# Fitting an antibody to the active-site face of thioredoxin

This site on a Bacteroidota thioredoxin poses a mixed chemical problem. An exposed tryptophan and a small nonpolar patch lie among acidic side chains and an arginine, so a binder has to cover greasy surface while accommodating the charges around it.

Target sequence: MALEITDANFEELVLKSDKPVLIDFWAEWCGPCRMVGPVVEELAKEYDGKAVIGKVNVDLNSGISAKYGIRNIPTLLYFKNGEVVDKQVGVVPKSALAAKLDAQM

Starting antibody Fv: VH: QVQLVQSGAEVKKPGASVKVSCKAFGYSVTKSYMHWVRQAPGQGLEWVGWISFETDLTRYAQKFQGRVTMTRDTSISTAYMELSRLRSDDTAVYYCARGGPYDLVNVFDYWGQGTMVTVSS VL: DIQMTQSPSSVSASVGDRVTIACQASQSVYNMLNWYQQRPGKAPQLLIYKASTLQSGVPSRFSGSGSGTDFTLTINSLQPEDFATYYCQQEYSERLTFGGGTKLEIK

Structure prediction before any mutation:
Amino acid sequence: MALEITDANFEELVLKSDKPVLIDFWAEWCGPCRMVGPVVEELAKEYDGKAVIGKVNVDLNSGISAKYGIRNIPTLLYFKNGEVVDKQVGVVPKSALAAKLDAQM
Amino acid sequence: QVQLVQSGAEVKKPGASVKVSCKAFGYSVTKSYMHWVRQAPGQGLEWVGWISFETDLTRYAQKFQGRVTMTRDTSISTAYMELSRLRSDDTAVYYCARGGPYDLVNVFDYWGQGTMVTVSS
Amino acid sequence: DIQMTQSPSSVSASVGDRVTIACQASQSVYNMLNWYQQRPGKAPQLLIYKASTLQSGVPSRFSGSGSGTDFTLTINSLQPEDFATYYCQQEYSERLTFGGGTKLEIK
Repeated sequence: MALEITDANFEELVLKSDKPVLIDFWAEWCGPCRMVGPVVEELAKEYDGKAVIGKVNVDLNSGISAKYGIRNIPTLLYFKNGEVVDKQVGVVPKSALAAKLDAQM
Repeated sequence: QVQLVQSGAEVKKPGASVKVSCKAFGYSVTKSYMHWVRQAPGQGLEWVGWISFETDLTRYAQKFQGRVTMTRDTSISTAYMELSRLRSDDTAVYYCARGGPYDLVNVFDYWGQGTMVTVSS
Repeated sequence: DIQMTQSPSSVSASVGDRVTIACQASQSVYNMLNWYQQRPGKAPQLLIYKASTLQSGVPSRFSGSGSGTDFTLTINSLQPEDFATYYCQQEYSERLTFGGGTKLEIK
């Protein structure tokens, strides 16, 4: 449900999107990421057609991670018109993620 | 059958370096992680770090940062751990341990037989 | 780093006894807690992962429970081969840690 975002498709799917974008930066070894991942999938279902919800595996996509200075995971970046407009680091409730996304509609 | 086979025991002097190998059998290592765990005589288990075969990325326990280097050679299914500037309190058995599949990467489901490293004058 | 505290550090028990071993994390690790058995002179072996799931081939007399910060390993009807040291390990944080171990001696 959430899109797999890679160094190869990032420009097309995120930077060129005409919708708000939420990107979850994660890795397999990250315990806290396992708490956030399911919430991101729920948001992907709920915002289908309204926002682009994606995930970046930081171990496989170092280009994106370096460009945005991702040092801690999970980190969620909000994009609008190709620019970062908000950020959330760490585990938070679904309602907090949704509120920031709604603010970009 | 998954099996991890480690290099033999080493005796080193303080200030030297040691490099322990861990060869994997019975599975494809290409998308897997290898952990290293040590155990000083009569003491508990201490996590040293991991290396990803897929990406060559590493993560080390804080106390080993700057002294440990983990590497791997996917073509021969082998992971390595090198510890430098050895001290007598680095005397321990060093184990490699495989991370499990998928969300079990930090669960150590198979272990090598261990490599005794003795550091003495 | 997340500290893992095991208690007791050692215990003596008889064949057939029930033994419980506690593990406490310094902060919540949810269910991301694993248990290992190490027999004398051998490498550790995985017993339980995700707090309560038995690894394949592990006898049903072993069980794990708990979540958050407090976890328990239980051995029902202790057998001679259960003489070993038991370790918990959290898998939640990016730097993994083990408990100090509990040595089980059989009288």

All structures and changes in binding described here were computed, not measured. Binder residues carry H: or L: for the heavy or light chain, and target residues have no prefix. Numbering is sequential along each chain.

## Around Trp29 and the neighboring helix

The first mutant was H:Tyr33Trp/L:Tyr92His/L:Glu94Lys. H:Tyr33 in CDR-H1 and L:Glu94 in CDR-L3 had flanked Trp29, with the tyrosine also hydrogen bonding to Asp59. L:Tyr92 had covered Gly31 and Pro32 and made a backbone hydrogen bond to Gly31. Predicted affinity fell far below that of the start. No reliable pose emerged, so the loss could not be traced to one contact.

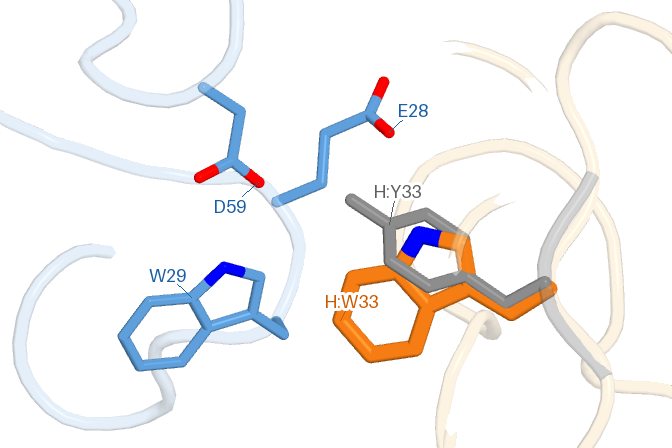
H:Tyr33Trp overlaid on the earlier pose near Glu28, Trp29 and Asp59, with the old side chain gray, the new one orange and target residues blue. Only one of the repeated predictions is pictured each time, with dashes for its possible hydrogen bonds; only those that persist from model to model count as bonds in the text.

H:Trp50Phe/H:Arg59Leu/L:Tyr30Lys changed two CDR-H2 residues lying against Trp29 and a CDR-L1 ring resting on Met35. Per the model, it probably lowered affinity sharply. Again the binder could not be placed with confidence, perhaps because too much packing surface went at once.

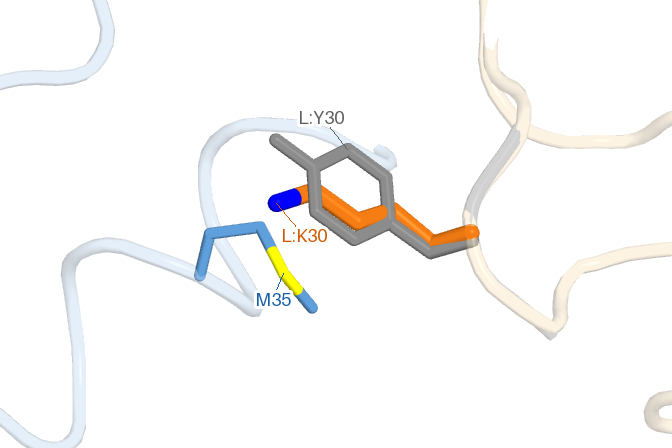
L:Tyr30Lys overlaid on the earlier pose beside Met35.

L:Met32Leu altered a CDR-L1 side chain that touched Gly31, Arg34 and Met35 on the target helix. Binding was expected to persist about unchanged, and the start remained the running best. Leucine missed Arg34, while H:Tyr33 gained contact with Glu28, possibly in compensation.

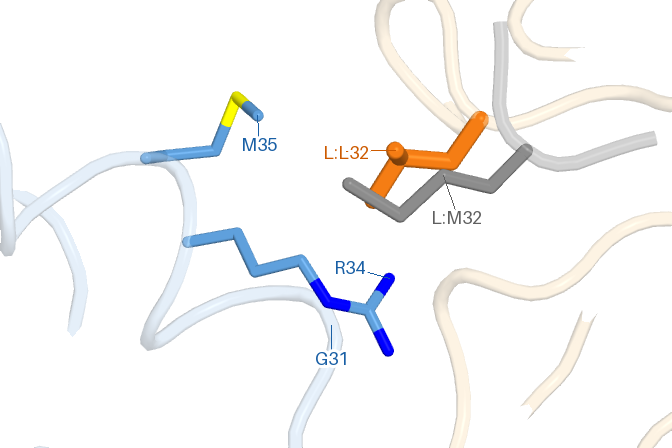
L:Met32Leu with Gly31, Arg34 and Met35.

## CDR-H2 and CDR-L3

In H:Thr55Ser/H:Leu57Lys/L:Tyr92His, both heavy-chain positions had leaned on Asp59, and the tyrosine on Gly31 and Pro32. The combination appeared beneficial to predicted binding and became the running best. H:Ser55 only grazed Asp59 and Leu60, H:Lys57 lay against Asp59, and L:His92 kept only Pro32. H:Tyr33 now packed against and hydrogen bonded to Glu28, which also came close to H:Glu54. A lysine beside an aspartate plausibly helped, although no salt bridge was seen and its effect was not isolated.

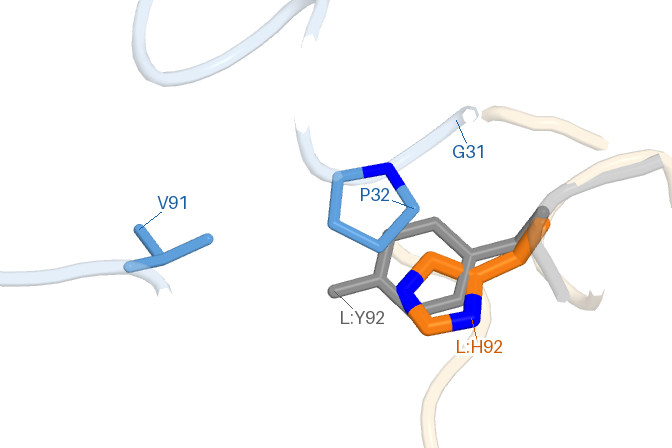
L:Tyr92His with Gly31, Pro32 and Val91.

H:Trp50Arg replaced the indole that sat against Trp29. Computed affinity decreased greatly relative to the running best. Arginine still reached Trp29, and H:Val105 gained contact there, but the bond from H:Tyr33 to Glu28 disappeared. A flexible, charged chain was probably a poor substitute for a broad aromatic face.

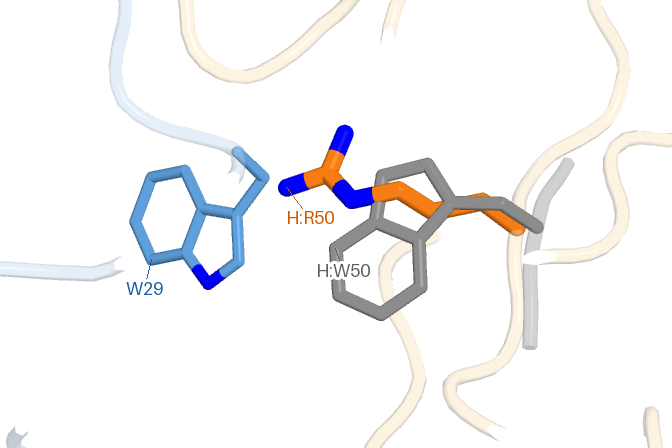
H:Trp50Arg beside Trp29.

L:His92Tyr restored the starting residue where histidine had touched only Pro32. The model indicated a likely boost in affinity, and this mutant became the running best. Tyrosine recovered the packing and backbone hydrogen bond at Gly31, while H:Asp103 eased away from Arg34. The larger ring seemed to cover the start of the helix better. Only H:Thr55Ser/H:Leu57Lys now differed from the starting design, which credited the earlier gain to that pair.

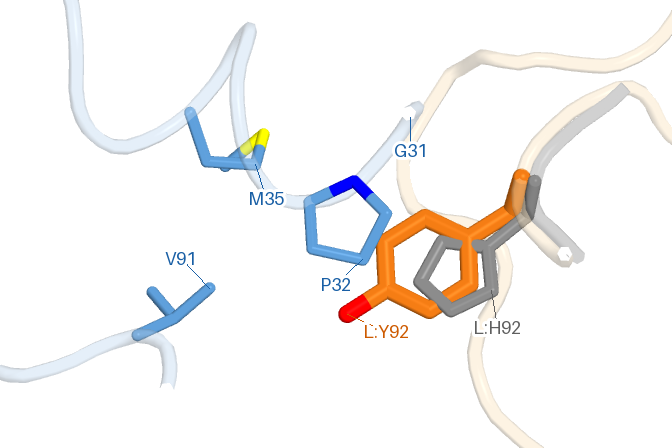
L:His92Tyr with Gly31, Pro32, Met35 and Val91.

H:Trp50Tyr/H:Asp103Gln/L:Glu94Met changed two neighbors of Trp29 and a CDR-H3 aspartate that skimmed Arg34. With these applied, binding was predicted to weaken. H:Tyr50 and L:Met94 both still met Trp29, the H:Gln103 backbone hydrogen bonded to Arg34, and H:Ser55 settled against Asp59. The contacts did not explain the decline, though the smaller ring at H:50 was one suspect.

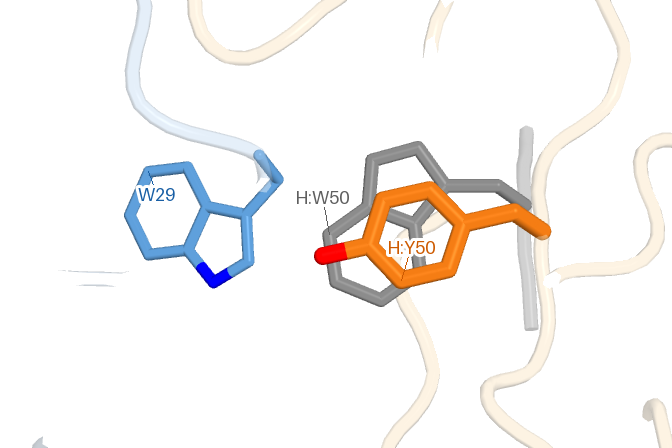
H:Trp50Tyr beside Trp29.

## Between Glu28 and Leu60

H:Glu54Tyr removed a CDR-H2 carboxylate that sat near the like-charged Glu28, on a side chain touching Leu60. It appeared highly detrimental to modelled binding. Tyrosine kept the Leu60 contact and H:Lys57 bonded to the Val58 backbone, but H:Tyr33 switched its hydrogen bond from Glu28 to Asp59. That rearrangement may have outweighed any relief of repulsion.

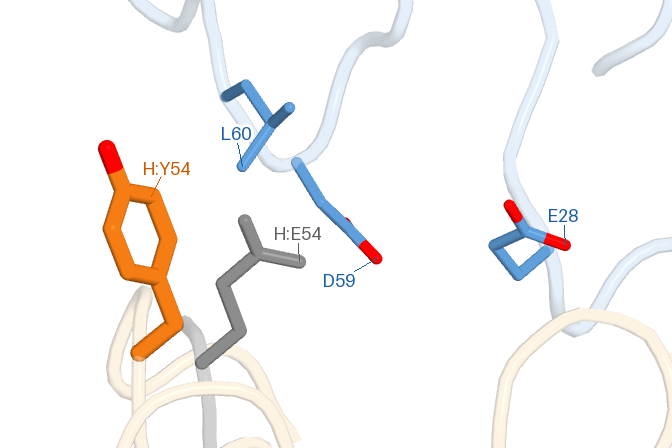
H:Glu54Tyr with Glu28, Asp59 and Leu60.

H:Glu54Met put a flexible, uncharged chain in the same spot by Leu60. Predicted affinity dropped steeply against the running best. Methionine touched Leu60, but H:Tyr33 again turned to Asp59, also losing its packing on Glu28. Since methionine is close to glutamate in size, bulk alone was an unlikely cause. The glutamate may instead have helped organize this polar corner.

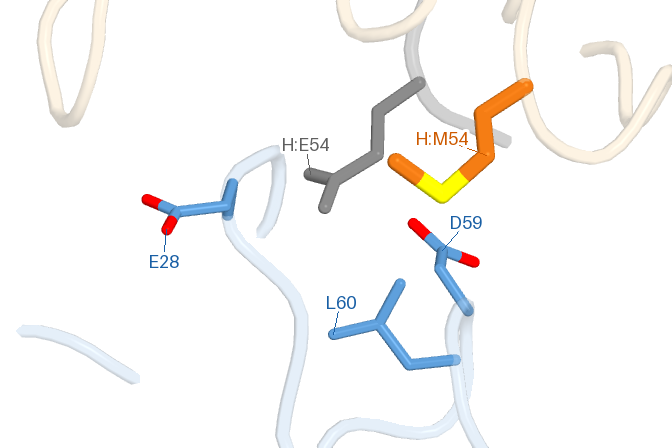
H:Glu54Met with Glu28, Asp59 and Leu60.

H:Glu54Arg/H:Asn106Pro/L:Met32Leu changed that glutamate, the helix-facing methionine and a CDR-H3 asparagine bonded to the Trp29 backbone. According to the model, it probably cut affinity severely. H:Arg54 kept Leu60, H:Pro106 made no stable contact, and L:Leu32 missed Arg34. H:Tyr102 reached Trp26 and Glu28, but H:Val105 left Glu28, and the hydrogen bonds to Glu28 and Gly31 vanished. Proline's inability to donate a hydrogen bond was one of several possible causes.

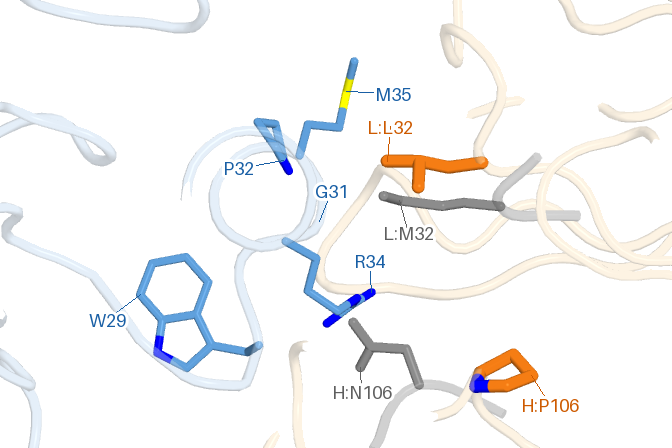
L:Met32Leu and H:Asn106Pro with Trp29, Gly31, Pro32, Arg34 and Met35.

H:Glu54Arg/H:Lys57Leu/L:Met32Leu altered residues touching Leu60, Asp59 and the helix, respectively. Binding was expected to weaken drastically. No dependable pose was available to explain why, but keeping H:Asn106 was evidently not enough in this combination.

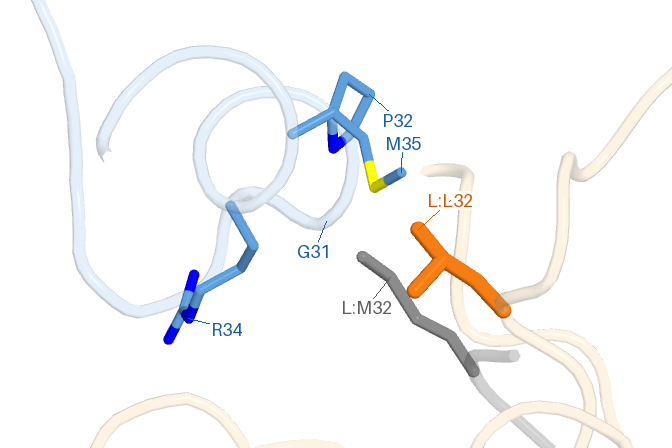
L:Met32Leu overlaid on the earlier pose near Gly31, Pro32, Arg34 and Met35.

## CDR-L1 against the helix

L:Tyr30Phe took the hydroxyl off the ring resting on Met35. Computed affinity was maintained, and the running best kept its tyrosine. Phenylalanine made the same contact, suggesting that the ring did the work.

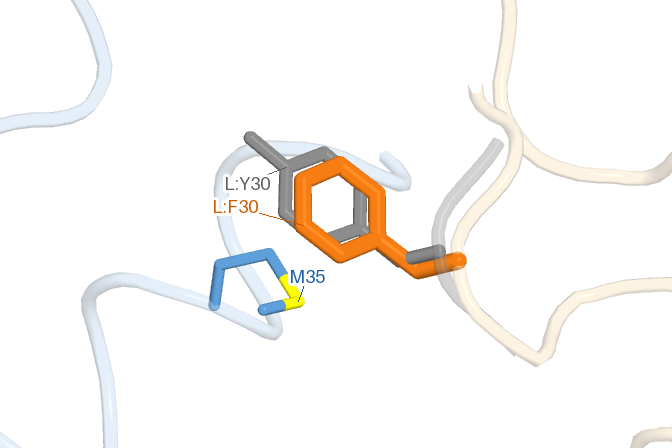
L:Tyr30Phe beside Met35.

L:Met32Leu was then made alone in the running best, where methionine spanned Gly31, Arg34 and Met35. Here it appeared detrimental to predicted binding. The shorter, branched leucine again lost Arg34. The same loss had been tolerated in the starting design, so its cost seemed to depend on the rest of the interface.

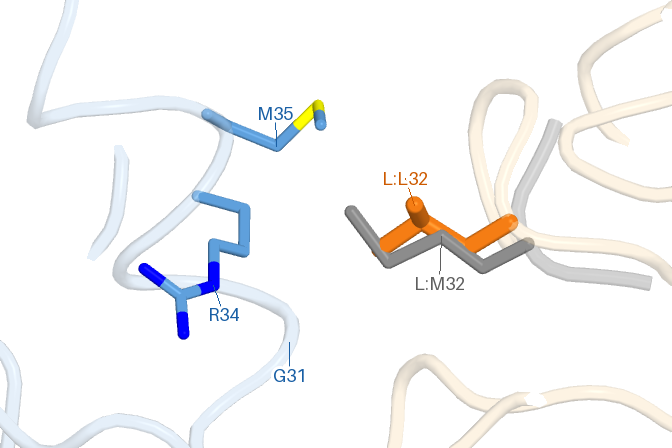
L:Met32Leu with Gly31, Arg34 and Met35.

## CDR-H3 and Arg34

H:Asp103Pro replaced the aspartate that had only brushed Arg34. Per the model, it probably raised affinity, and it was carried forward in the running best. Proline hardly touched Arg34 either, but neighboring H:Tyr102 now lay against Trp26 and Glu28. By restricting the backbone, proline may have held the loop in a shape that presented this tyrosine.

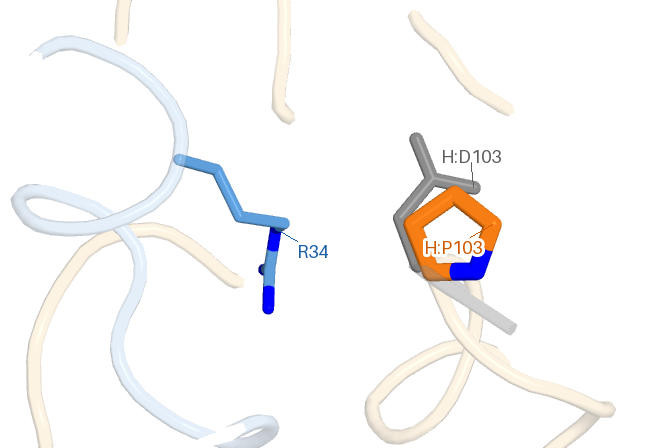
H:Asp103Pro near Arg34.

H:Asn106Asp turned the amide bonded to the Trp29 backbone into a carboxylate. Binding was predicted to become much weaker. Aspartate formed a salt bridge with Arg34, which L:Met32 also touched, but the Trp29 bond was gone. H:Val105 lost Glu28 and Trp29, and L:Tyr92 lost its bond to Gly31. Like proline, aspartate lacks a side-chain donor, and the new ion pair apparently could not make up for that.

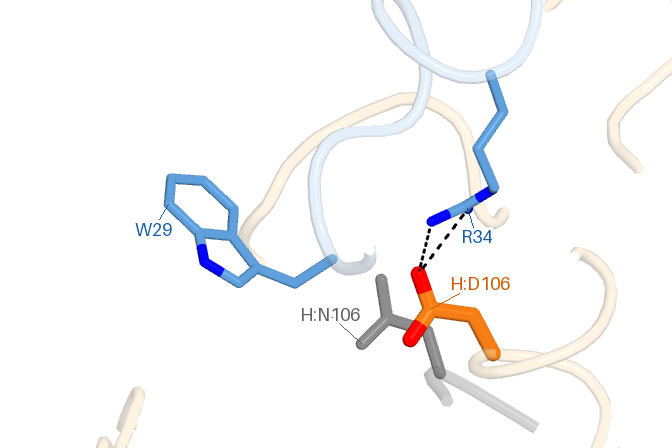
H:Asn106Asp with Trp29 and Arg34.

## The surfaces of Pro32 and Trp29

L:Tyr92Trp enlarged the ring over Gly31 and Pro32. It appeared inconsequential for modelled binding and was not kept. Tryptophan covered both residues and took over Met35 from L:Met32, but lacked the backbone bond to Gly31. These changes may have roughly cancelled.

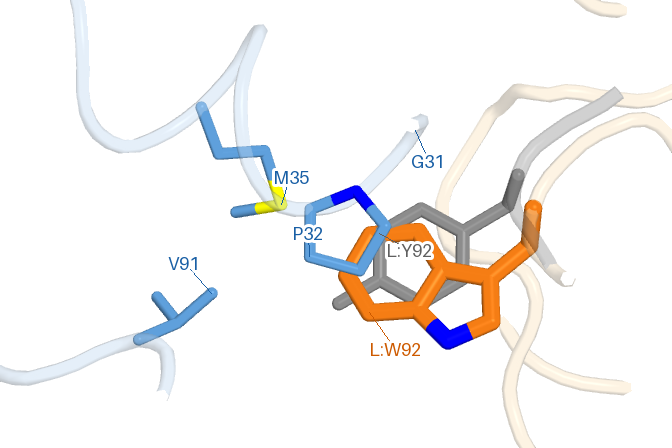
L:Tyr92Trp with Gly31, Pro32, Met35 and Val91.

H:Arg59Lys exchanged one long cationic side chain for another alongside Trp29. Predicted affinity held level, leaving the running best unchanged. Lysine also lay against the indole, so the guanidinium group seemed dispensable.

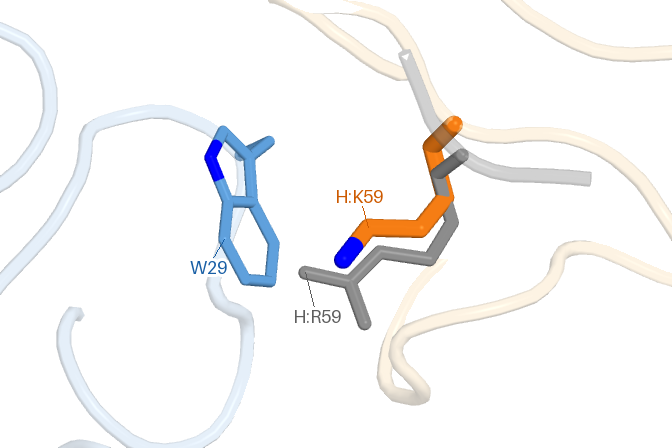
H:Arg59Lys beside Trp29.

## The whole interface

The best design overall carried H:Thr55Ser/H:Leu57Lys/H:Asp103Pro. Its predicted binding was far better than that of the start, and its interface was modelled with confidence.

Final sequence: VH: QVQLVQSGAEVKKPGASVKVSCKAFGYSVTKSYMHWVRQAPGQGLEWVGWISFESDKTRYAQKFQGRVTMTRDTSISTAYMELSRLRSDDTAVYYCARGGPYPLVNVFDYWGQGTMVTVSS VL: DIQMTQSPSSVSASVGDRVTIACQASQSVYNMLNWYQQRPGKAPQLLIYKASTLQSGVPSRFSGSGSGTDFTLTINSLQPEDFATYYCQQEYSERLTFGGGTKLEIK

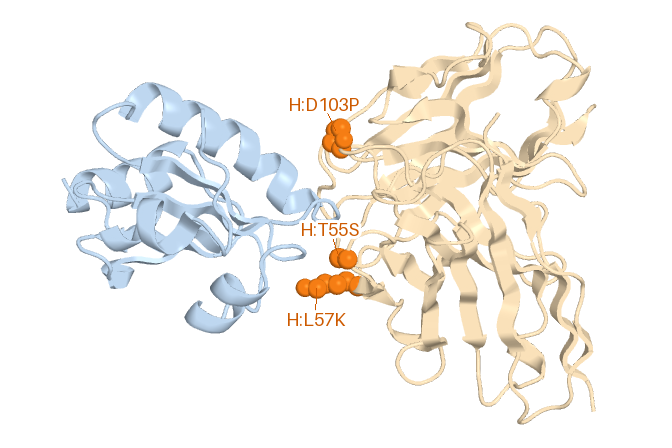
The final complex, with the target pale blue, the binder pale orange and the side chains that differ from the start as orange spheres.

The predictions favored enclosing Trp29 with H:Tyr33, H:Trp50, H:Val105, L:Glu94 and either arginine or lysine at H:59, while the H:Asn106 amide bonded to its backbone. Along the helix, they favored an aromatic ring at L:30, methionine at L:32 and a large aromatic at L:92. L:Glu91 formed a salt bridge with Arg34 but was never varied. Near the acidic loops, they preferred H:Ser55 with H:Lys57 at Asp59, glutamate at H:54, and proline at H:103, which accompanied H:Tyr102 packing against Trp26 and Glu28.

They disfavored arginine at H:50, loss of the donor at H:106, and replacement of H:Glu54 despite its apparent charge conflict. Several of the largest predicted losses coincided with breaking the hydrogen bond from H:Tyr33 to Glu28, so that contact looked worth preserving whenever its neighbors were changed.